Mutating a minibinder against a VOC domain-containing protein

The binder covers a strongly charged surface of its target, a VOC domain-containing protein. An acidic loop makes up one part, a stretch bearing two arginines makes up another, and strands add a tryptophan, a glutamate and a glutamine. The 66-residue minibinder meets this surface with two helices and a loop. All structures and binding effects here are computed predictions and do not come from experiment.

Target sequence: MIRRLQAVALDCSDPRRLAEFYAELLGGQVVADPEDPAWVEVHGFEGTPLAFQRVRDYRPPEWPGQQTPQQVHLDFEVDDIEAAEKRVLELGATVLERADQVRPEANWRVYADPAGHPFCLCLH

Starting binder, the first working design: GLEPINLDDWTREQLIAVDDQLDEEGVAIVIVDGVEREVTSENEAEFIAARRKRRLERRAREAAAQ

In silico complex, binder last:
Amino acid sequence: MIRRLQAVALDCSDPRRLAEFYAELLGGQVVADPEDPAWVEVHGFEGTPLAFQRVRDYRPPEWPGQQTPQQVHLDFEVDDIEAAEKRVLELGATVLERADQVRPEANWRVYADPAGHPFCLCLH
Amino acid sequence: GLEPINLDDWTREQLIAVDDQLDEEGVAIVIVDGVEREVTSENEAEFIAARRKRRLERRAREAAAQ
């Protein structure tokens, strides 16, 4: 039987860099694999650990759309979207869409992490 | 030519050498179970799967050893 979701893995060109982004964002710790330098994890935060797999010739997703589809879309709940946005941009994310500024009922914004994976900051 | 890297034990040092050769030359020559193979970014998926298998086997052994 399945015991638990052990990790969510994302592809990237630089797994340590991407792991550092999420560790700083979530308050976790970067955990390098003792034998495989191409695999890095982030633990120590509330939720399922994240993992990052180095892939050469990595092609970041294009969001929105299906031409180069996303691997995954992470949603993060936040209490202050402006403060959280400032934090993710300082850590190296870029803005893809500020839905809360263009749609009356929206309470989220979409960003690309340093590897181009989309993620949302969602107001609690 | 490139010097082949023997992956007898799949140690961190061996994998670093493979990754360095791939990064520097665009190809690595590895010996797995006595068979010489080329690894490139185009066929890397099979090699990543093999590295994943080794990682899972190691963790299973470590868990059994407590």
């Amino acid at each position: 039987m399945i015991r638990r979701l052990q990790a969510v893995a994302l592809d990237c060109s630089d797994p340590r860099r991407l792991a550092e982004f999420y560790a700083e964002l979530l308050g976790g710790q970067v955990v390098a694999d003792p034998e495989d330098p191409a695999w890095v994890e982030v633990h120590g935060f509330e939720g399922t650990p994240l993992a990052f797999q180095r892939v050469r010739d990595y092609r970041p997703p294009e969001w929105p759309g299906q031409q180069t589809p996303q691997q995954v879309h992470l949603d993060f709940e936040v209490d202050d979207i402006e403060a959280a946005e400032k934090r993710v941009l300082e850590l190296g994310a870029t803005v893809l869409e500020r839905a809360d500024q263009v749609r009356p009922e929206a309470n989220w914004r979409v960003y690309a992490d340093p590897a181009g994976h989309p993620f949302c900051l969602c107001l609690h | 030519g490139l010097e082949p890297i023997n992956l007898d034990d799949w140690t961190r040092e061996q994998l670093i050498a493979v990754d360095d050769q791939l990064d520097e030359e665009g190809v690595a020559i590895v010996i797995v179970d006595g068979v010489e193979r080329e690894v490139t970014s185009e066929n890397e998926a099979e090699f990543i799967a093999a590295r994943r298998k080794r990682r899972l086997e190691r963790r299973a052994r470590e868990a059994a050893a407590q």

Round 1. The mutations are E44S and R51Y in helix 2. Binder E44 forms a salt bridge and a backbone hydrogen bond with target R56, while binder R51 pairs with target D36. The variant's predicted affinity is greatly decreased relative to the working design. No reliable pose emerges. Losing both charge pairs may explain this, though the mutations cannot be judged separately.

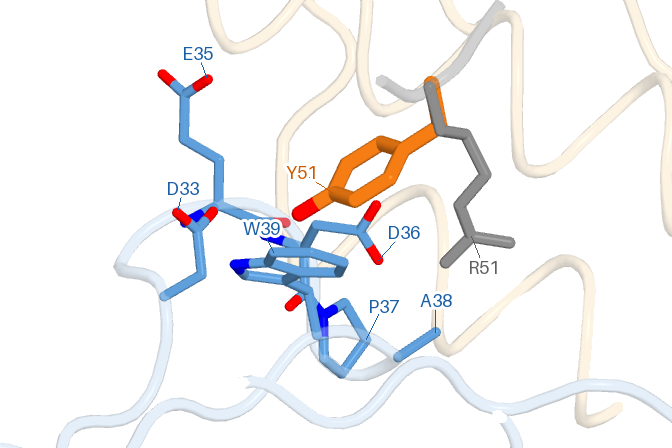
R51Y, overlaid on the earlier pose near target D36 and W39, with the old side chain gray, the new one orange and target residues blue. Dashes in these pictures mark polar contacts in a single prediction; the text counts only contacts that most of the models share.

Round 2. R12F replaces a helix 1 arginine that hydrogen-bonds to the backbone of target D33 and lies against target E35 and P37. Binding after R12F is predicted to be far weaker. The binder's placement becomes uncertain, plausibly because phenylalanine offers the acidic loop neither a hydrogen bond donor nor a positive charge.

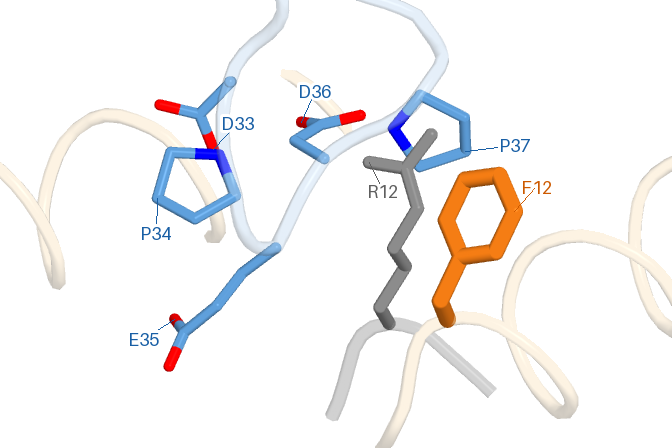
R12F on the earlier pose, beside target D33 through P37.

Round 3. R12M changes the same arginine, and L22F changes a helix 1 leucine resting on target R56. In summary, modelled binding moves sharply downward. Binder M12 touches target E35 and D36 without the backbone hydrogen bond, and binder F22 stays on target R56. Elsewhere, binder L15 leaves target D36, binder D19 gains a salt bridge to target R54, and binder E44 trades its salt bridge for contact with target V55. Given round 2, the missing arginine is the likelier cause.

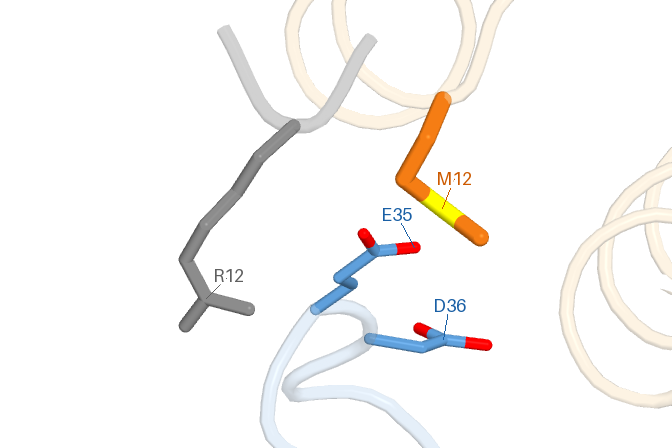
R12M near target E35 and D36, with the old binder overlaid on the new pose.

Round 4. R12N puts a small polar residue in place of the arginine that reaches target D33. This variant's computed affinity falls far below that of the working design. It has no dependable pose. Asparagine can donate hydrogen bonds, so length or charge probably matters here too.

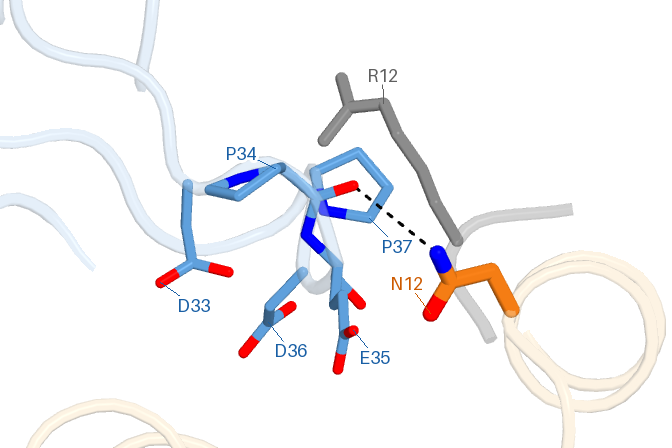
R12N beside target D33 through P37.

Round 5. R55D reverses the charge of a helix 2 residue that pairs with target D36 and rests on target D33 and W39. Binding after R55D is expected to be much weaker. New contacts cannot be assigned, but a carboxylate would likely be repelled by the target's aspartates.

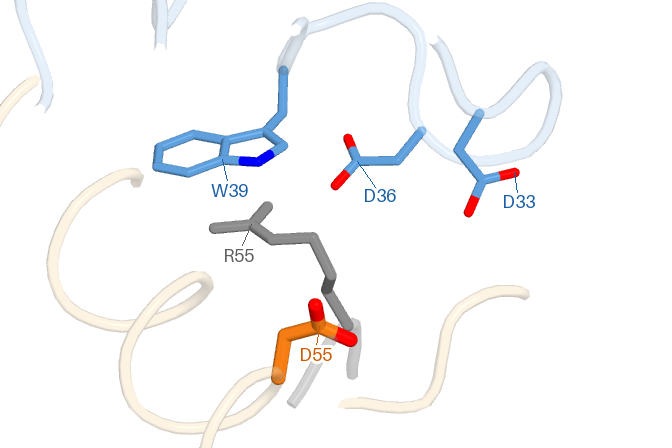
R55D with target D33, D36 and W39.

Round 6. D23M replaces the helix 1 aspartate that bridges target R54 and R56. The predicted direction for binding is steeply downward. The complex is not modelled with confidence, and the likely reason is that neutral methionine cannot form either salt bridge.

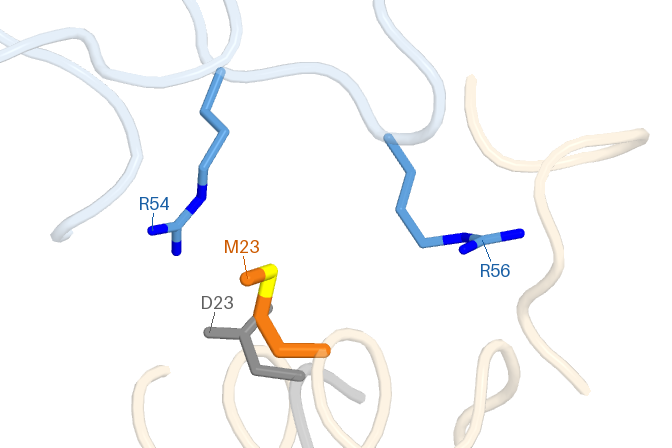
D23M with target R54 and R56.

Round 7. L15H changes a helix 1 leucine touching target D36, and S41N changes a loop serine hydrogen-bonded to target D57. The variant's predicted affinity is increased, and it becomes the working design. Binder H15 spreads across target E35, D36 and P37. Binder N41 keeps the hydrogen bond and also lies against target R56 and D57. Broader contact from polar side chains may suit these charged loops, although neither mutation can be credited alone.

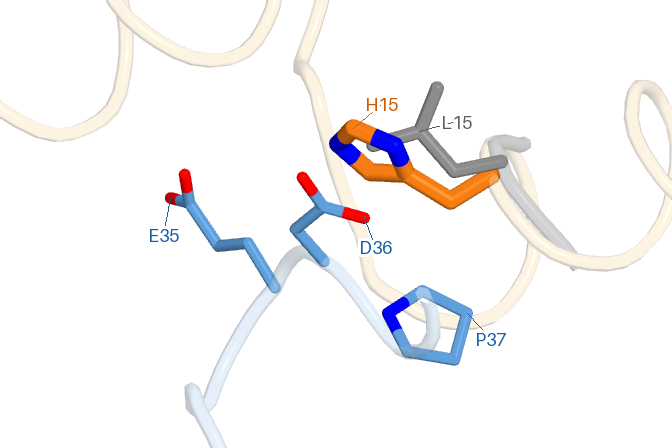
L15H with target E35, D36 and P37.

Round 8. H15R replaces the new histidine on the acidic loop, and R51Y replaces an arginine paired with target D36 but also close to the like charge of target R56. Modelled binding after these mutations is far weaker. There is no trustworthy pose to inspect. R51Y also appears in round 1, which casts suspicion on it without clearing H15R.

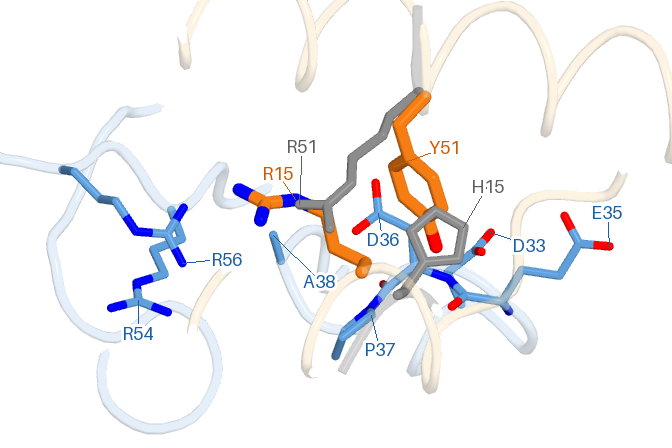
H15R and R51Y on the earlier pose, near target E35, D36, P37 and R56.

Round 9. R12Y replaces the hydrogen bond donor to target D33, and D23E lengthens the acid bridging target R54 and R56. In summary, predicted binding drops steeply. The pose is unresolved. The result fits the earlier losses of binder R12, though the longer acid may contribute.

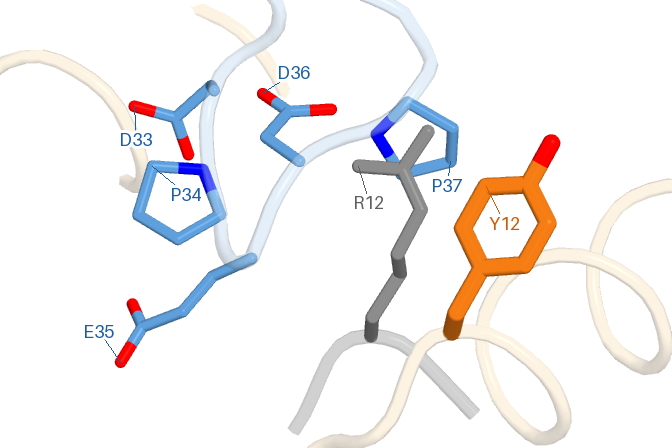
R12Y on the earlier pose, beside target D33 through P37.

Round 10. T11N changes a loop threonine that grazes target E35, and I48K changes a helix 2 isoleucine set against target Q53. This variant's computed affinity is much decreased. No convincing placement is found. Lysine may bring unwelcome charge near target R54, but the threonine mutation could matter as much.

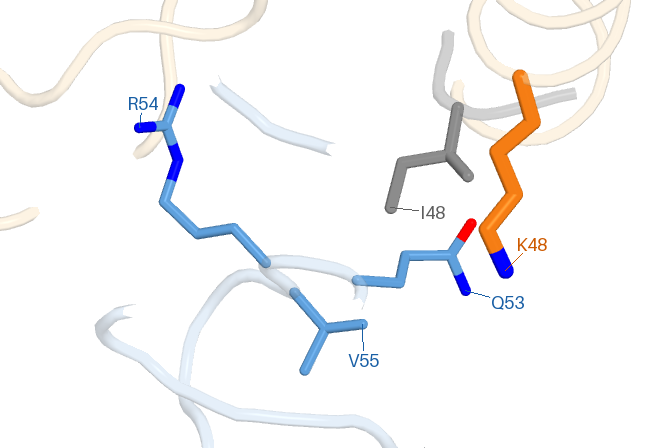
I48K with target Q53, R54 and V55.

Round 11. L22W enlarges the leucine resting on target R56. Binding after L22W is predicted to be stronger, and the mutation joins L15H and S41N in the working design. Binder W22 still lies on target R56, while binder E44 gains contact with target V55 and loses its salt bridge to target R56. The broad indole may offer the arginine more surface or a cation–π interaction. Phenylalanine at this position came with R12M in round 3, so its own effect is unknown.

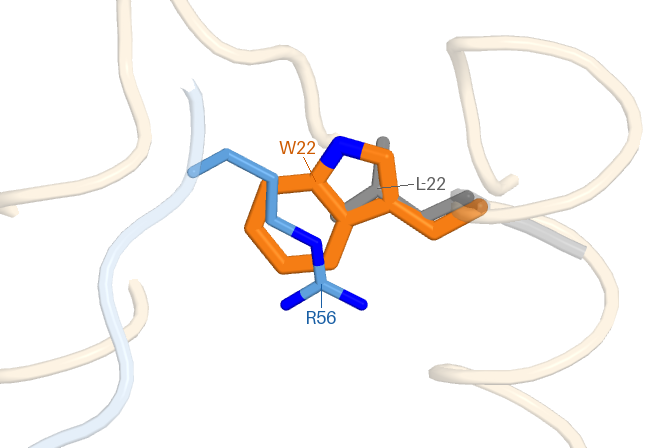
L22W with target R56.

Round 12. W22Q replaces that tryptophan on target R56, and R59N replaces a helix 2 arginine bridging target D33 and E41. The direction of modelled binding is strongly downward. The binder has no well-defined position. Losing the aromatic face, the salt bridges or both could be responsible.

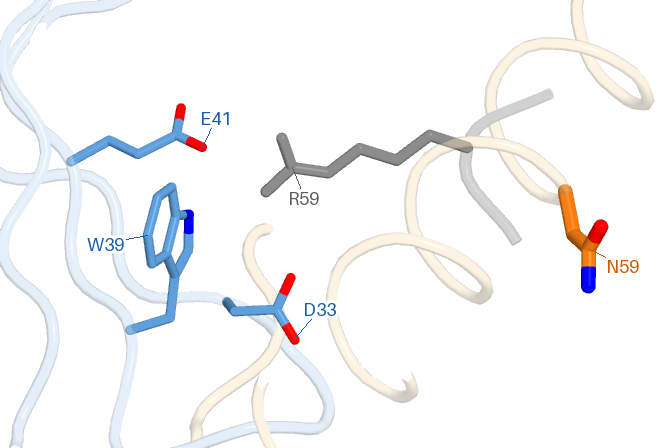
R59N on the earlier pose, near target D33, W39 and E41.

Round 13. N41Q lengthens the amide contacting target R56 and D57, and R52W changes a helix 2 arginine that only brushes target W39. The variant's expected affinity is far below that of the working design. Without a reliable pose, a misplaced amide, added bulk and reduced positive charge all remain possible causes.

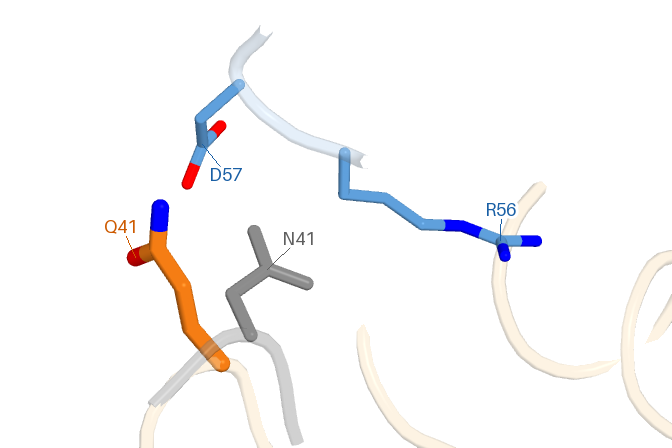
N41Q on the earlier pose, near target R56 and D57.

Round 14. R55I and R58V replace helix 2 arginines, the first paired with target D36 and the second with target D33 and E35. Computed binding after these mutations is much weaker. The arrangement of the complex is uncertain. Short hydrophobic side chains presumably leave those acids without their partners.

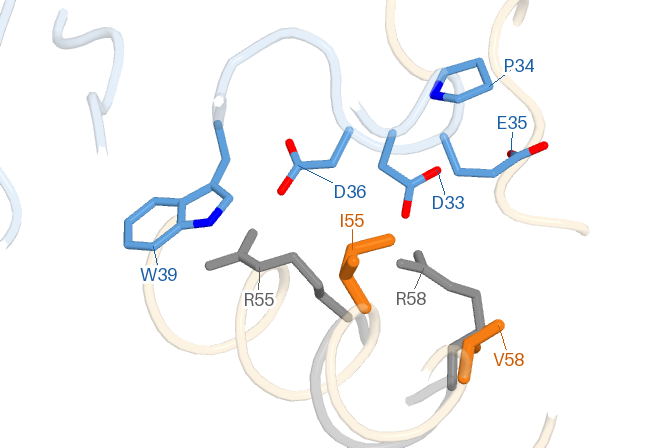
R55I and R58V with target D33 through D36 and W39.

Round 15. D19E extends a helix 1 aspartate paired with target R56, and R52V replaces the arginine at the edge of target W39. In summary, predicted binding falls a long way. No credible pose results. The salt bridge may depend on side-chain length, or valine may unsettle helix 2, and this round cannot distinguish the two.

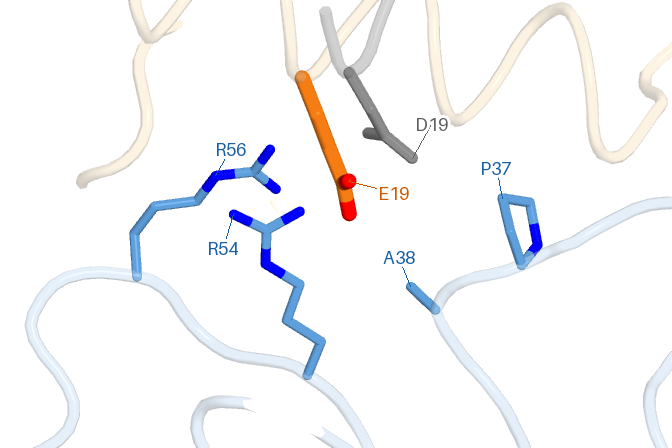
D19E on the earlier pose, near target P37, A38, R54 and R56.

Round 16. D23E, now alone, lengthens the aspartate bridging target R54 and R56. This variant's predicted affinity is greatly decreased. Binder E23 pairs only with target R56. Binder D19 picks up target R54, binder H15 gains a hydrogen bond to the backbone of target E35, and binder R51 now sits near the like charge of target R54 instead of R56. Since charge is conserved, aspartate's shorter reach seems to fit the arginine pair better.

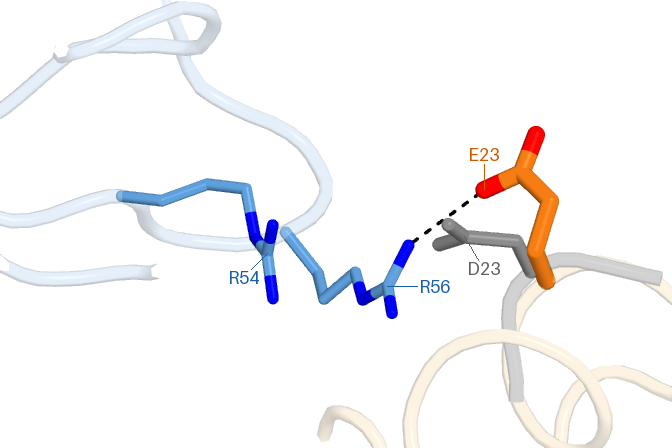
D23E with target R54 and R56.

Round 17. R54Y and R55F place aromatic rings on helix 2, where binder R54 pairs with target E35, and binder R55 pairs with target D36 and touches target D33 and W39. Binding after these mutations is predicted to be far weaker. The pose is too uncertain to read, but the rings apparently do not make up for the lost charges.

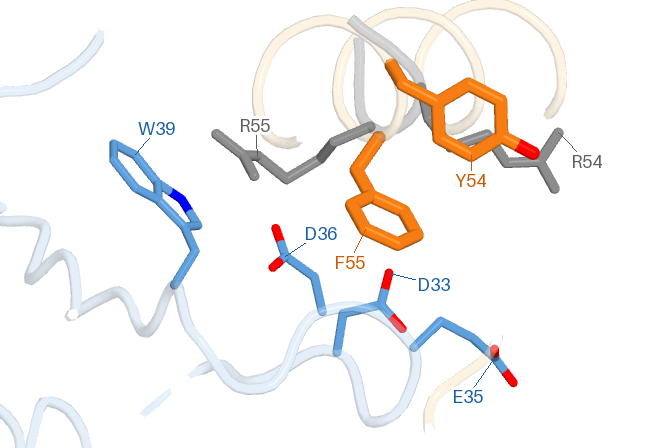
R54Y and R55F with target D33, E35, D36 and W39.

Round 18. T11A trims the loop threonine in marginal contact with target E35. The computed direction for binding is sharply downward. No secure pose is found, and so slight a contact does not explain the loss. The threonine might instead cap the start of helix 1 and help position binder R12.

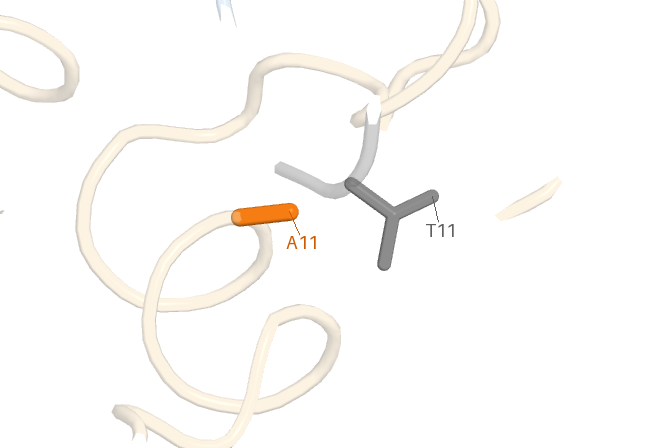
T11A on the earlier pose, with no target residue close enough to draw.

Round 19. D19F puts a ring in place of the aspartate paired with target R56. The variant's modelled affinity is much lower than that of the working design. Binder F19 rests on target P37 and A38, and binder I16 gains contact with target P37. Binder H15 loses its packing against target E35 and D36 but hydrogen-bonds to the backbone of target E35. The new contacts probably cannot repay the lost salt bridge.

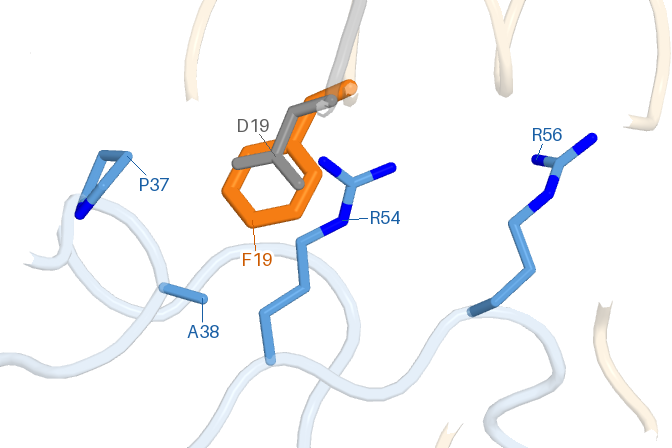
D19F with target P37, A38, R54 and R56.

The best design overall is the working design from round 11, carrying L15H, L22W and S41N. Its predicted binding is far better than that of the starting binder, and its interface is modelled with confidence.

Final binder: GLEPINLDDWTREQHIAVDDQWDEEGVAIVIVDGVEREVTNENEAEFIAARRKRRLERRAREAAAQ

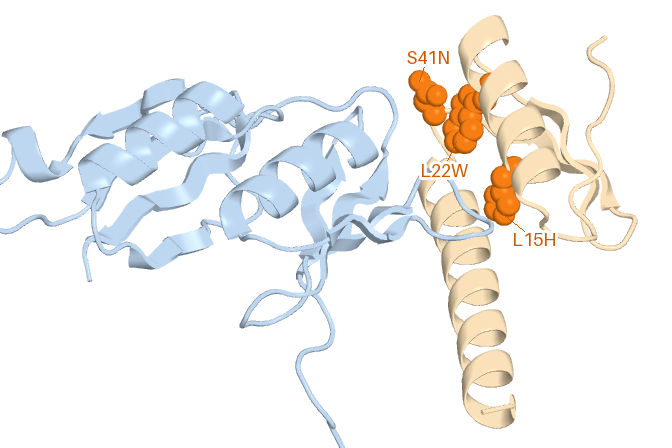
The final complex, with the target pale blue, the binder pale orange and the side chains from L15H, L22W and S41N as orange spheres.

The predictions favor a binder that answers each charged patch of this target with the opposite charge. Facing the acidic loop, they favor arginine at binder position 12, where it reaches the backbone of target D33, and at 55, where it pairs with target D36. Binder R51, R54, R58 and R59 complete this positive face, although the evidence for them comes only from paired mutations. Facing target R54 and R56, the predictions favor aspartate at binder positions 19 and 23, with tryptophan at 22 lying against target R56.

Around these charged contacts, binder H15 and N41 are favored together, and the best design retains binder E44 on the backbone of target R56 and binder I48 against target Q53. The predictions argue against neutralizing or reversing the interface charges, or exchanging them for hydrophobic bulk. They also warn against assuming that a mild mutation is safe, since lengthening binder D23 to glutamate or trimming the peripheral binder T11 to alanine each carries a large predicted cost.